Researcher: The surface this nanobody covers runs across helices and a neighbouring strand of its target, the cytotoxic translational repressor of a toxin-antitoxin stability system.

The target sequence is: MAKEKFKVIIVPSFQKEIERIKEKKQLEMIFKSIEKIEKMGKNAIKLLHVRDKYILGEIKFMNPPYRLYVIVNQEDEKFYVVRWEHKEKQQKVINQLTEKLEYAFESGIKNIMELFSH

The starting nanobody is: QVQLVESGGALVQPGGSLRLSCAASGFDSGISISRWYRQAPGKEREWVAGINLYLGTKKYEDSVKGRFTISRDDARNTVYLQMNSLKPEDTAVYYCAKLVYRRGEPSSLYWGQGTQVTVSS

In silico complex, binder last:
């Protein structure tokens, strides 16, 4: 396996979520996804929304059917891991993340870390 | 800041064993992943093994599976690489690395200075 190529950031709110997850299988899926992003960058994720400043994307699992949600900063190509959720809530999660990001850009708050610090 | 110091590299006969140590200075109670890499002369640095210190999950590059074992001693803040059945192609400088996810900060990747392993008759 080659040297790490891409920076991945677990945002503070998601780090709290990871600490609450009890099933080892789910944690293994999350860290496998993070490793894939470190190696492959954008090629590891399905792009959901592409904007000038950011990309919202996901890594999809089928069994169990979970999604890891990732935001890419277009300027520095850093990858922010922000949410882990069952596919049944996919549209709700996408809407919530999109609303949070659009609000931040309209308000001049463009630091992704600040959006997910709590 | 986290500093990493490798030790245990030596000259050893084919079929022999060595244990490498990676001692970290600084306390890390967060999420981190420790990895071993190696770099043979004229080659690019390649990943050898890793341990997720939060989960305990271990992974190995195919060519070392069954021969190398990664482990840890949390009391000493140290990660080990036990290398058995050594072959001449294992000759390299071995580096430990630690990827740390700190709350409110981008991930940080730290490297040790390396330790030389030579497998030769």
């Amino acid at each position: 396996m080659a040297k790490e190529k891409f920076k991945v950031i677990i945002v503070p709110s998601f780090q709290k979520e990871i600490e609450r997850i009890k099933e080892k299988k789910q944690l293994e899926m999350i860290f496998k996804s993070i490793e894939k992003i470190e190696k492959m960058g954008k090629n590891a994720i399905k792009l959901l929304h592409v904007r000038d400043k950011y990309i919202l994307g996901e890594i999809k699992f089928m069994n169990p059917p979970y999604r890891l949600y990732v935001i890419v900063n277009q300027e520095d190509e850093k990858f922010y891991v922000v949410r882990w959720e069952h596919k049944e809530k996919q549209q709700k999660v996408i809407n919530q993340l999109t609303e949070k990001l659009e609000y931040a850009f309209e308000s001049g708050i463009k630091n992704i870390m600040e959006l997910f610090s709590h | 800041q986290v500093q990493l110091v490798e030790s245990g590299g030596a000259l050893v006969q084919p079929g022999g064993s060595l244990r490498l140590s990676c001692a970290a200075s600084g306390f890390d109670s967060g999420i981190s992943i420790s990895r071993w890499y190696r770099q043979a002369p004229g080659k690019e640095r390649e990943w050898v093994a890793g341990i997720n210190l939060y989960l305990g999950t271990k992974k190995y590059e195919d060519s070392v599976k069954g021969r190398f074992t990664i482990s840890r001693d949390d009391a000493r803040n140290t990660v080990y690489l036990q290398m058995n059945s050594l072959k001449p192609e294992d000759t390299a400088v071995y580096y430990c690395a630690k990827l740390v996810y700190r709350r409110g900060e981008p991930s940080s990747l730290y490297w040790g200075q390396g330790t030389q392993v030579t497998v030769s008759s």

Modeller: Every structure and binding effect here is computed, not measured. Numbering is sequential along each chain, with no antibody scheme. Substitutions are always in the binder, and each design is made from and compared with the template, the best design so far.

Researcher: What happens with leucine 99 to arginine and serine 107 to methionine, in CDR3?

Modeller: Leu99 grazes target Glu38, and Ser107 hydrogen-bonds to the backbone of target Val8. This design is expected to be a far weaker binder. It has no reliable pose, and neither substitution can be singled out.

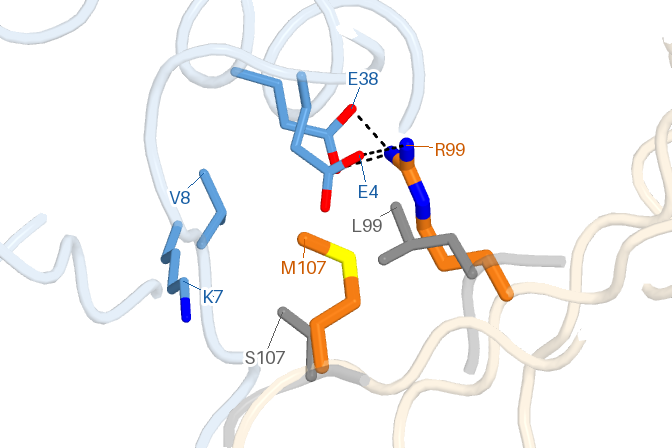
Leucine 99 to arginine and serine 107 to methionine, old side chains gray and new orange, with target Glu4, Lys7, Val8 and Glu38 in blue. Throughout, dashed lines are the polar contacts of just the one model drawn; only those that persist from model to model count as bonds in the text.

Researcher: And arginine 35 to histidine with leucine 99 to tyrosine?

Modeller: Arg35, in CDR1, forms a salt bridge with target Glu38, which Leu99 brushes. A much weaker binder is expected, with no dependable placement. Histidine is mostly neutral, so losing the charge pair may contribute.

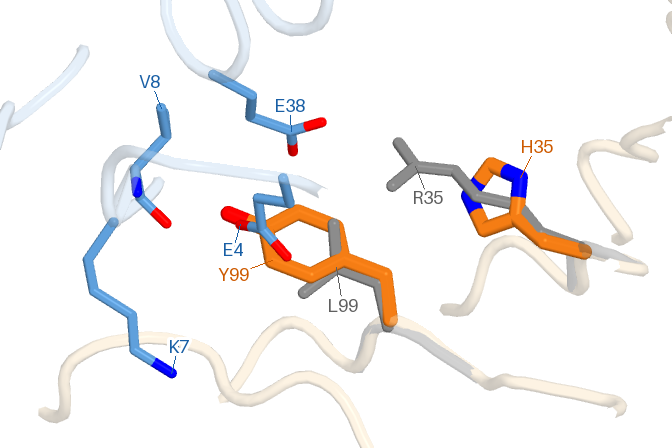
Arginine 35 to histidine and leucine 99 to tyrosine, overlaid on the template's pose, with target Val8 and Glu38.

Researcher: What about tyrosine 54 to tryptophan with proline 106 to valine?

Modeller: Tyr54, in CDR2, rests against target Ile18, and Pro106, in CDR3, against target Ile9. The pair is expected to give a far weaker binder. No clear pose emerges; the larger ring or the loss of proline's rigidity could be responsible.

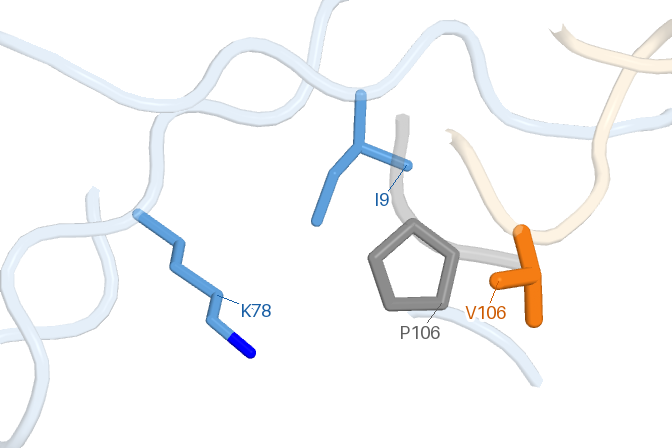
Proline 106 to valine, overlaid on the template's pose, with target Ile9 and Lys78.

Researcher: Asparagine 52 to leucine and leucine 55 to methionine, in CDR2?

Modeller: Asn52 just reaches target Phe31, while Leu55 lies against target Leu27 and Glu28. The expectation is a much weaker binder. Its placement is uncertain, so contacts cannot explain why.

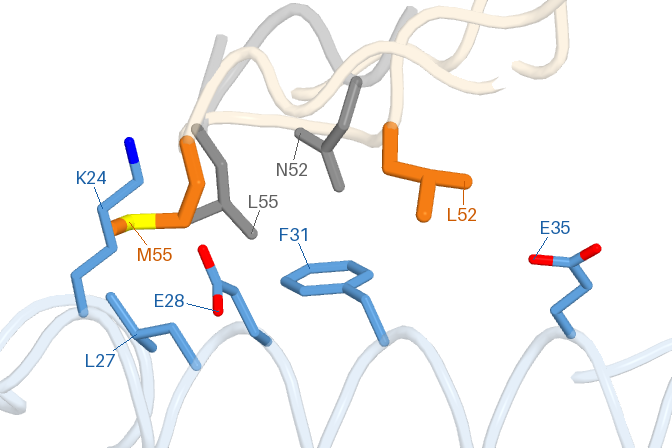
Asparagine 52 to leucine and leucine 55 to methionine, overlaid on the template's pose, with target Leu27, Glu28 and Phe31.

Researcher: How does glycine 104 to arginine fare?

Modeller: Gly104, in CDR3, lightly touches target Pro12 and Met113. This one is expected to be a weaker binder. It lacks a trustworthy pose, perhaps because the loop needs glycine's small size or backbone freedom.

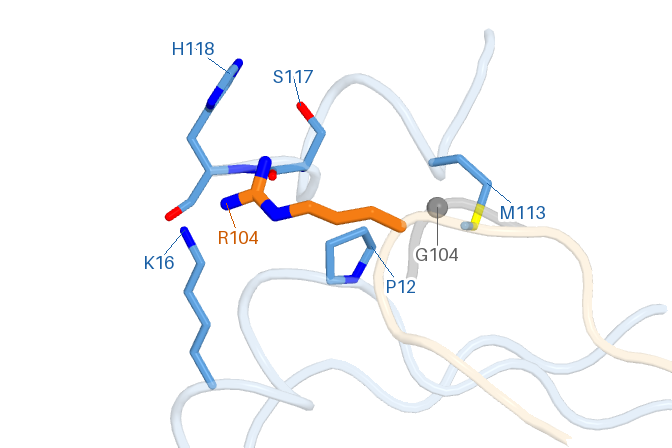
Glycine 104 to arginine, overlaid on the template's pose, with target Pro12, Lys16 and Met113.

Researcher: And isoleucine 31 to phenylalanine with leucine 55 to isoleucine?

Modeller: Binder Ile31, in CDR1, meets target Phe31, and Leu55 meets target Leu27 and Glu28. The design is expected to be a far stronger binder and becomes the template. Binder Phe31 now reaches target Ile10, Gln15, Ile18, Glu19 and Phe31, while Ile55 keeps leucine's partners. Binder Tyr54 gains contact with target Phe31, and binder Thr57 packs against and hydrogen-bonds to target Glu28. The new ring plausibly fills a largely hydrophobic hollow, though the two substitutions cannot be credited separately.

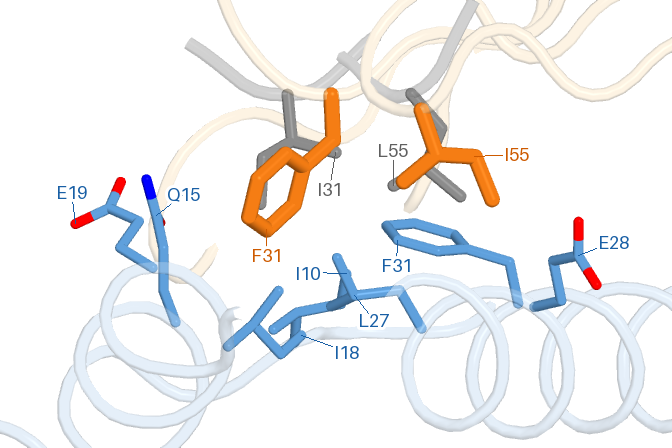
Isoleucine 31 to phenylalanine and leucine 55 to isoleucine, with target Ile10, Gln15, Ile18, Leu27, Glu28 and Phe31.

Researcher: What does tyrosine 101 to leucine do?

Modeller: Tyr101, in CDR3, sits against target Val8, Ile10 and Ile34. A stronger binder is expected, and this becomes the template. Leu101 touches target Ile10, Phe31 and Ile34. Elsewhere, binder Ser107 gains packing against target Val8, and binder Tyr54 loses target Leu27. Leucine's shape probably suits this nonpolar patch better.

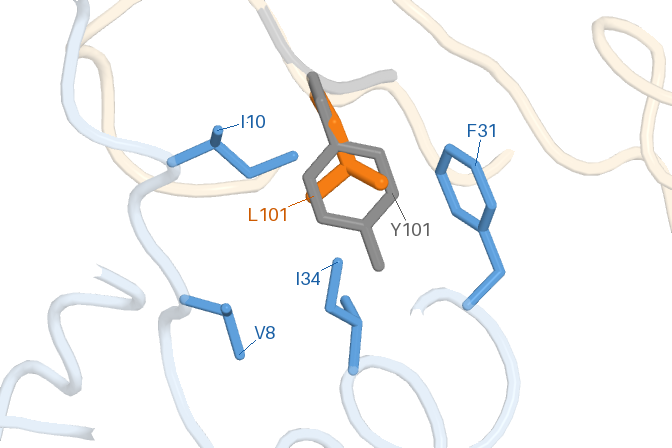
Tyrosine 101 to leucine, with target Val8, Ile10, Phe31 and Ile34.

Researcher: What about serine 107 to aspartate?

Modeller: Ser107 now hydrogen-bonds through its side chain to target Glu4 and the Val8 backbone, and through its own backbone to target Lys7 and Val8. Aspartate is expected to make a far weaker binder. No pose is convincing, possibly because a carboxylate repels Glu4 and cannot donate hydrogen bonds as the hydroxyl does.

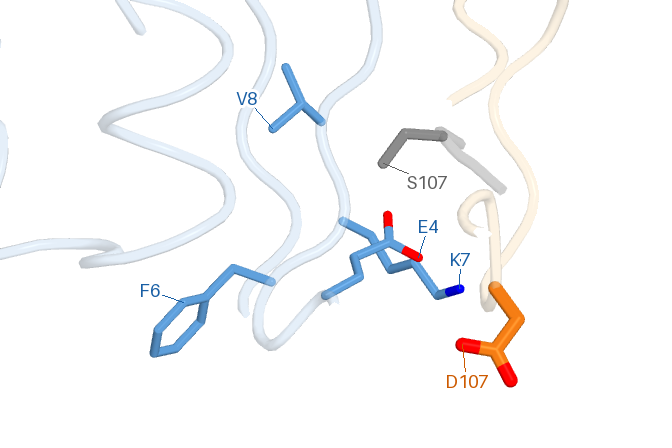
Serine 107 to aspartate, overlaid on the template's pose, with target Glu4, Lys7 and Val8.

Researcher: Leucine 101 to phenylalanine?

Modeller: Leu101 nestles among target Ile10, Phe31 and Ile34. The result is expected to be a much weaker binder. The nanobody sits differently, with Phe101 against target Ile10, Gln15 and Ile18. The ring may fit the original patch poorly, although tyrosine occupies it in earlier designs, so size alone is an incomplete explanation.

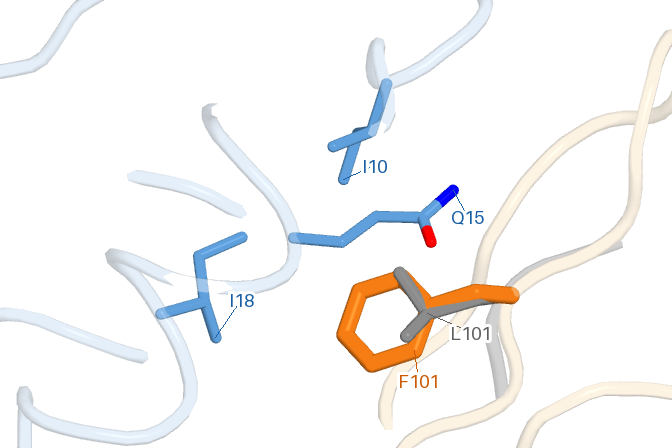
Leucine 101 to phenylalanine, the template overlaid on the new pose, with target Ile10, Gln15 and Ile18.

Researcher: And arginine 35 to glutamine with serine 107 to lysine?

Modeller: Binder Arg35 pairs with target Glu35 and Glu38, and Ser107 bonds to target Glu4, Lys7 and Val8. Here a far weaker binder is expected, without a settled pose. Lost salt bridges and crowding at the target strand are both plausible causes.

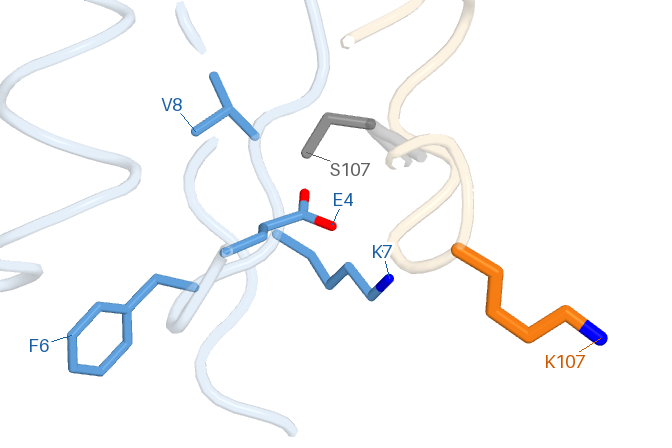
Serine 107 to lysine, overlaid on the template's pose, with target Glu4, Lys7 and Val8.

Researcher: How about serine 107 to glutamine?

Modeller: Serine holds those same three target residues, and this design is expected to be a much weaker binder. Gln107 bonds to the backbone of target Phe6 and Val8 and packs against Lys7 and Val8, but the hydrogen bonds to Glu4 and Lys7 disappear. Binder Thr57 also loses its packing against target Glu28. The longer side chain may disturb how the binder sits.

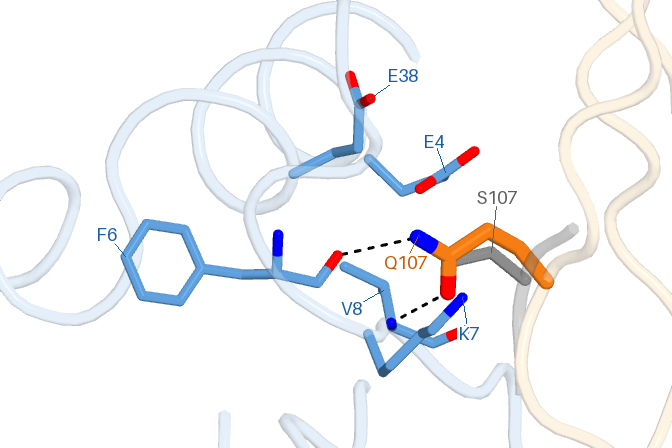
Serine 107 to glutamine, with target Glu4, Phe6, Lys7 and Val8.

Researcher: Tyrosine 54 to glutamate with serine 107 to threonine?

Modeller: Tyr54 leans on target Phe31, while Ser107 bonds to target Glu4, Lys7 and Val8. Together the substitutions are expected to yield a far weaker binder. In a different pose, Glu54 has no steady partner and Thr107 touches target Ile10. Either a charge beside the aromatic ring or threonine's extra methyl could be the cause.

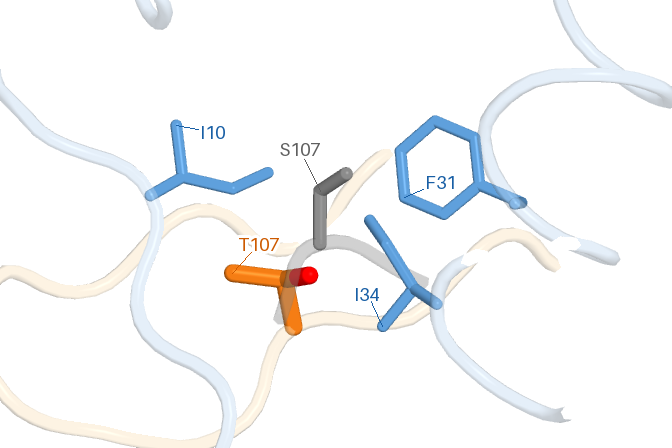
Serine 107 to threonine, the template overlaid on the new pose, with target Ile10, Phe31 and Ile34.

Researcher: What follows from phenylalanine 31 to leucine and isoleucine 55 to glycine?

Modeller: Binder Phe31 contacts target Ile10, Gln15, Ile18 and Phe31, and Ile55 covers target Leu27 and Glu28. A much weaker binder is the expected result. The pose shifts, Leu31 only skims target Glu19, and Gly55 holds no lasting contact. Binder Ile33, Arg35 and Tyr54 lose target Glu35, Glu38 and Phe31, respectively. Removing hydrophobic bulk probably loosens the surrounding interface.

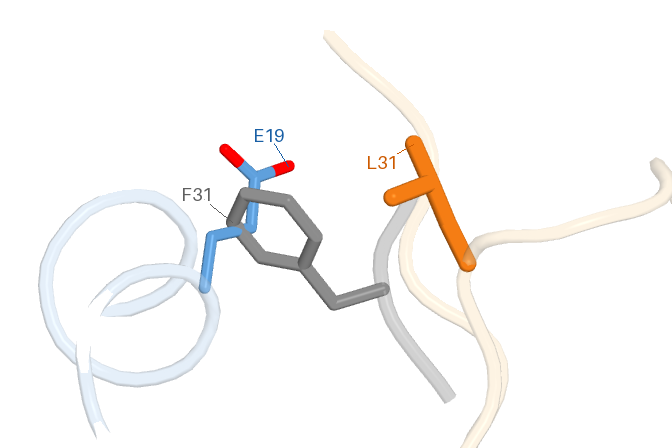
Phenylalanine 31 to leucine, the template overlaid on the new pose, with target Glu19.

Researcher: And glycine 104 to tryptophan with proline 106 to tyrosine?

Modeller: Gly104 shares a backbone hydrogen bond with target Ile10, and Pro106 fits against target Lys7, Ile9 and Lys78. This is expected to be a far weaker binder. The pose moves, leaving Trp104 grazing target Met113 and Tyr106 without a stable partner. Binder Arg35 loses target Glu35, and binder Thr57 loses target Glu28. The large rings may keep CDR3 from lying along the strand.

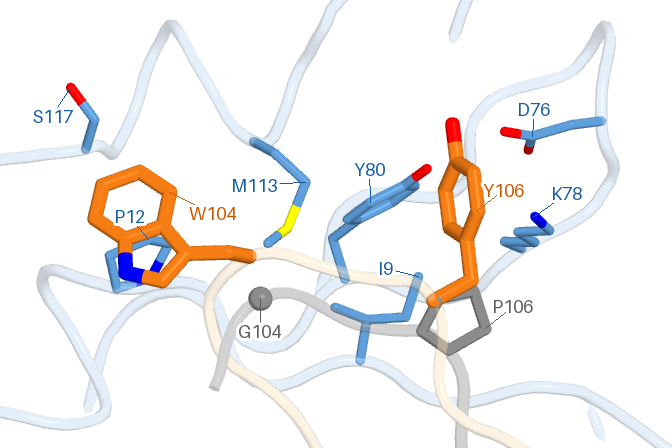
Glycine 104 to tryptophan and proline 106 to tyrosine, with target Ile9, Pro12, Lys78 and Met113.

Researcher: What about serine 107 to methionine alone?

Modeller: Ser107 offers its hydroxyl to target Glu4 and Val8. With methionine, the nanobody is expected to be a much weaker binder. It finds no reliable placement, which suggests that this position needs a small polar side chain.

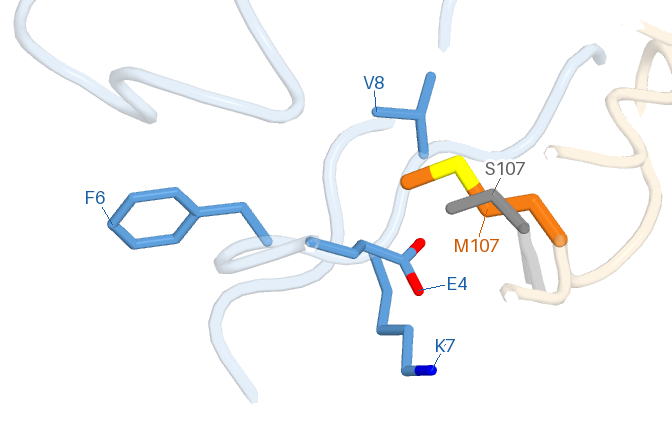
Serine 107 to methionine, overlaid on the template's pose, with target Glu4, Lys7 and Val8.

Researcher: Leucine 101 to isoleucine?

Modeller: Leu101 contacts target Ile10, Phe31 and Ile34. Its isomer is expected to produce a far weaker binder. The pose changes, and Ile101 lies against target Gln15. Since the two residues match in size, where the side chain branches probably matters.

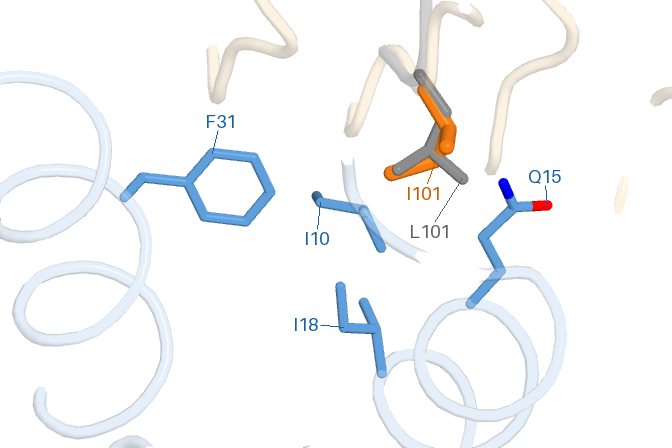
Leucine 101 to isoleucine, the template overlaid on the new pose, with target Ile10, Gln15 and Phe31.

Researcher: How do arginine 103 to alanine and serine 108 to glutamate fare?

Modeller: In CDR3, Arg103 rests on target Pro12 and Gln15, near the like charge of target Lys16, and Ser108 brushes target Glu4. The design is expected to be about as strong a binder as the template, which stays unchanged. Ala103 touches target Gln15 and bonds to it through its own backbone, while Glu108 skims target Glu4 and Lys7. Reduced repulsion might offset the lost packing.

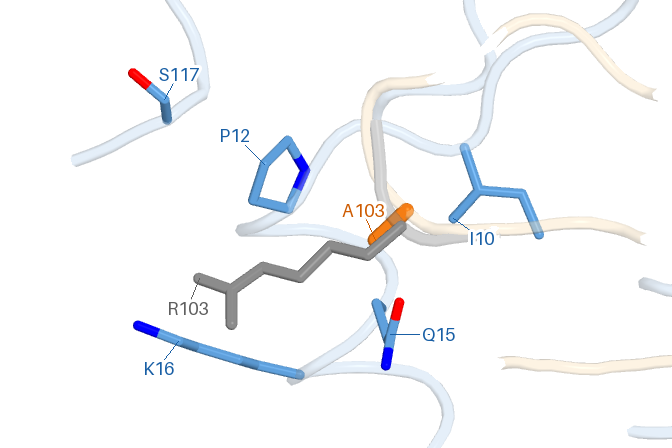
Arginine 103 to alanine, with target Pro12, Gln15 and Lys16.

Researcher: And arginine 103 to lysine with serine 108 to glycine?

Modeller: Again Arg103 starts against target Pro12 and Gln15, and Ser108 near target Glu4. Expect a much weaker binder. Lys103 moves to target Met113, Gly108 grazes target Phe31, and binder Thr57 stops packing against target Glu28. Glycine may loosen the loop, but its effect cannot be separated from lysine's.

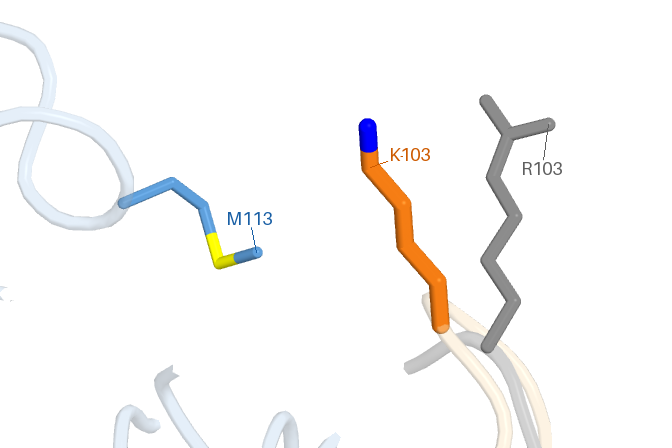
Arginine 103 to lysine, the template overlaid on the new pose, with target Met113.

Researcher: What does isoleucine 55 to histidine do?

Modeller: Ile55 lies across target Leu27 and Glu28. The design is expected to be a far weaker binder. Its pose is unresolved; a flat polar ring may be a poor replacement for branched aliphatic packing.

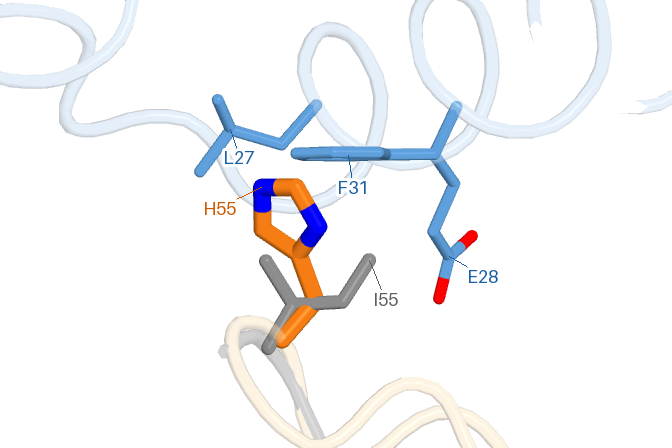
Isoleucine 55 to histidine, overlaid on the template's pose, with target Leu27, Glu28 and Phe31.

Researcher: Which design is best overall?

Modeller: The one carrying isoleucine 31 to phenylalanine, leucine 55 to isoleucine and tyrosine 101 to leucine. It is expected to be a far stronger binder than the start, and its interface is predicted with confidence.

Its sequence is: QVQLVESGGALVQPGGSLRLSCAASGFDSGFSISRWYRQAPGKEREWVAGINLYIGTKKYEDSVKGRFTISRDDARNTVYLQMNSLKPEDTAVYYCAKLVLRRGEPSSLYWGQGTQVTVSS

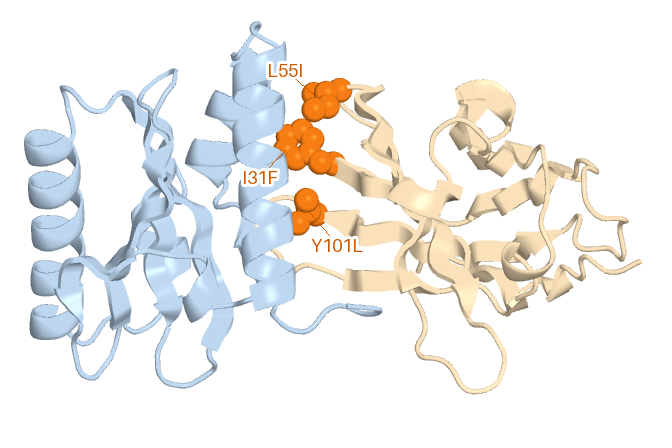
The final complex, target pale blue and binder pale orange, with side chains that differ from the start as orange spheres.

Researcher: What does this target want from a binder?

Modeller: The predictions favor closely fitted hydrophobic side chains around target Ile10, Ile18, Phe31 and Ile34: phenylalanine at binder position 31 and specifically leucine at 101, flanked by Tyr54 and by Ile55 on target Leu27. The best design also meets target Glu35 with binder Arg35 and Lys59, and target Glu38 with Arg35. Evidence for binder positions 31, 35 and 54 comes only from paired substitutions.

Along the target strand, the predictions favor a compact CDR3 with Gly104, Pro106 and especially the small, hydrogen-bonding Ser107. Binder positions 103 and 108 tolerate alanine with glutamate, but not lysine with glycine. The models argue against larger or charged residues at 104 and 107, phenylalanine or isoleucine at 101, and histidine at 55.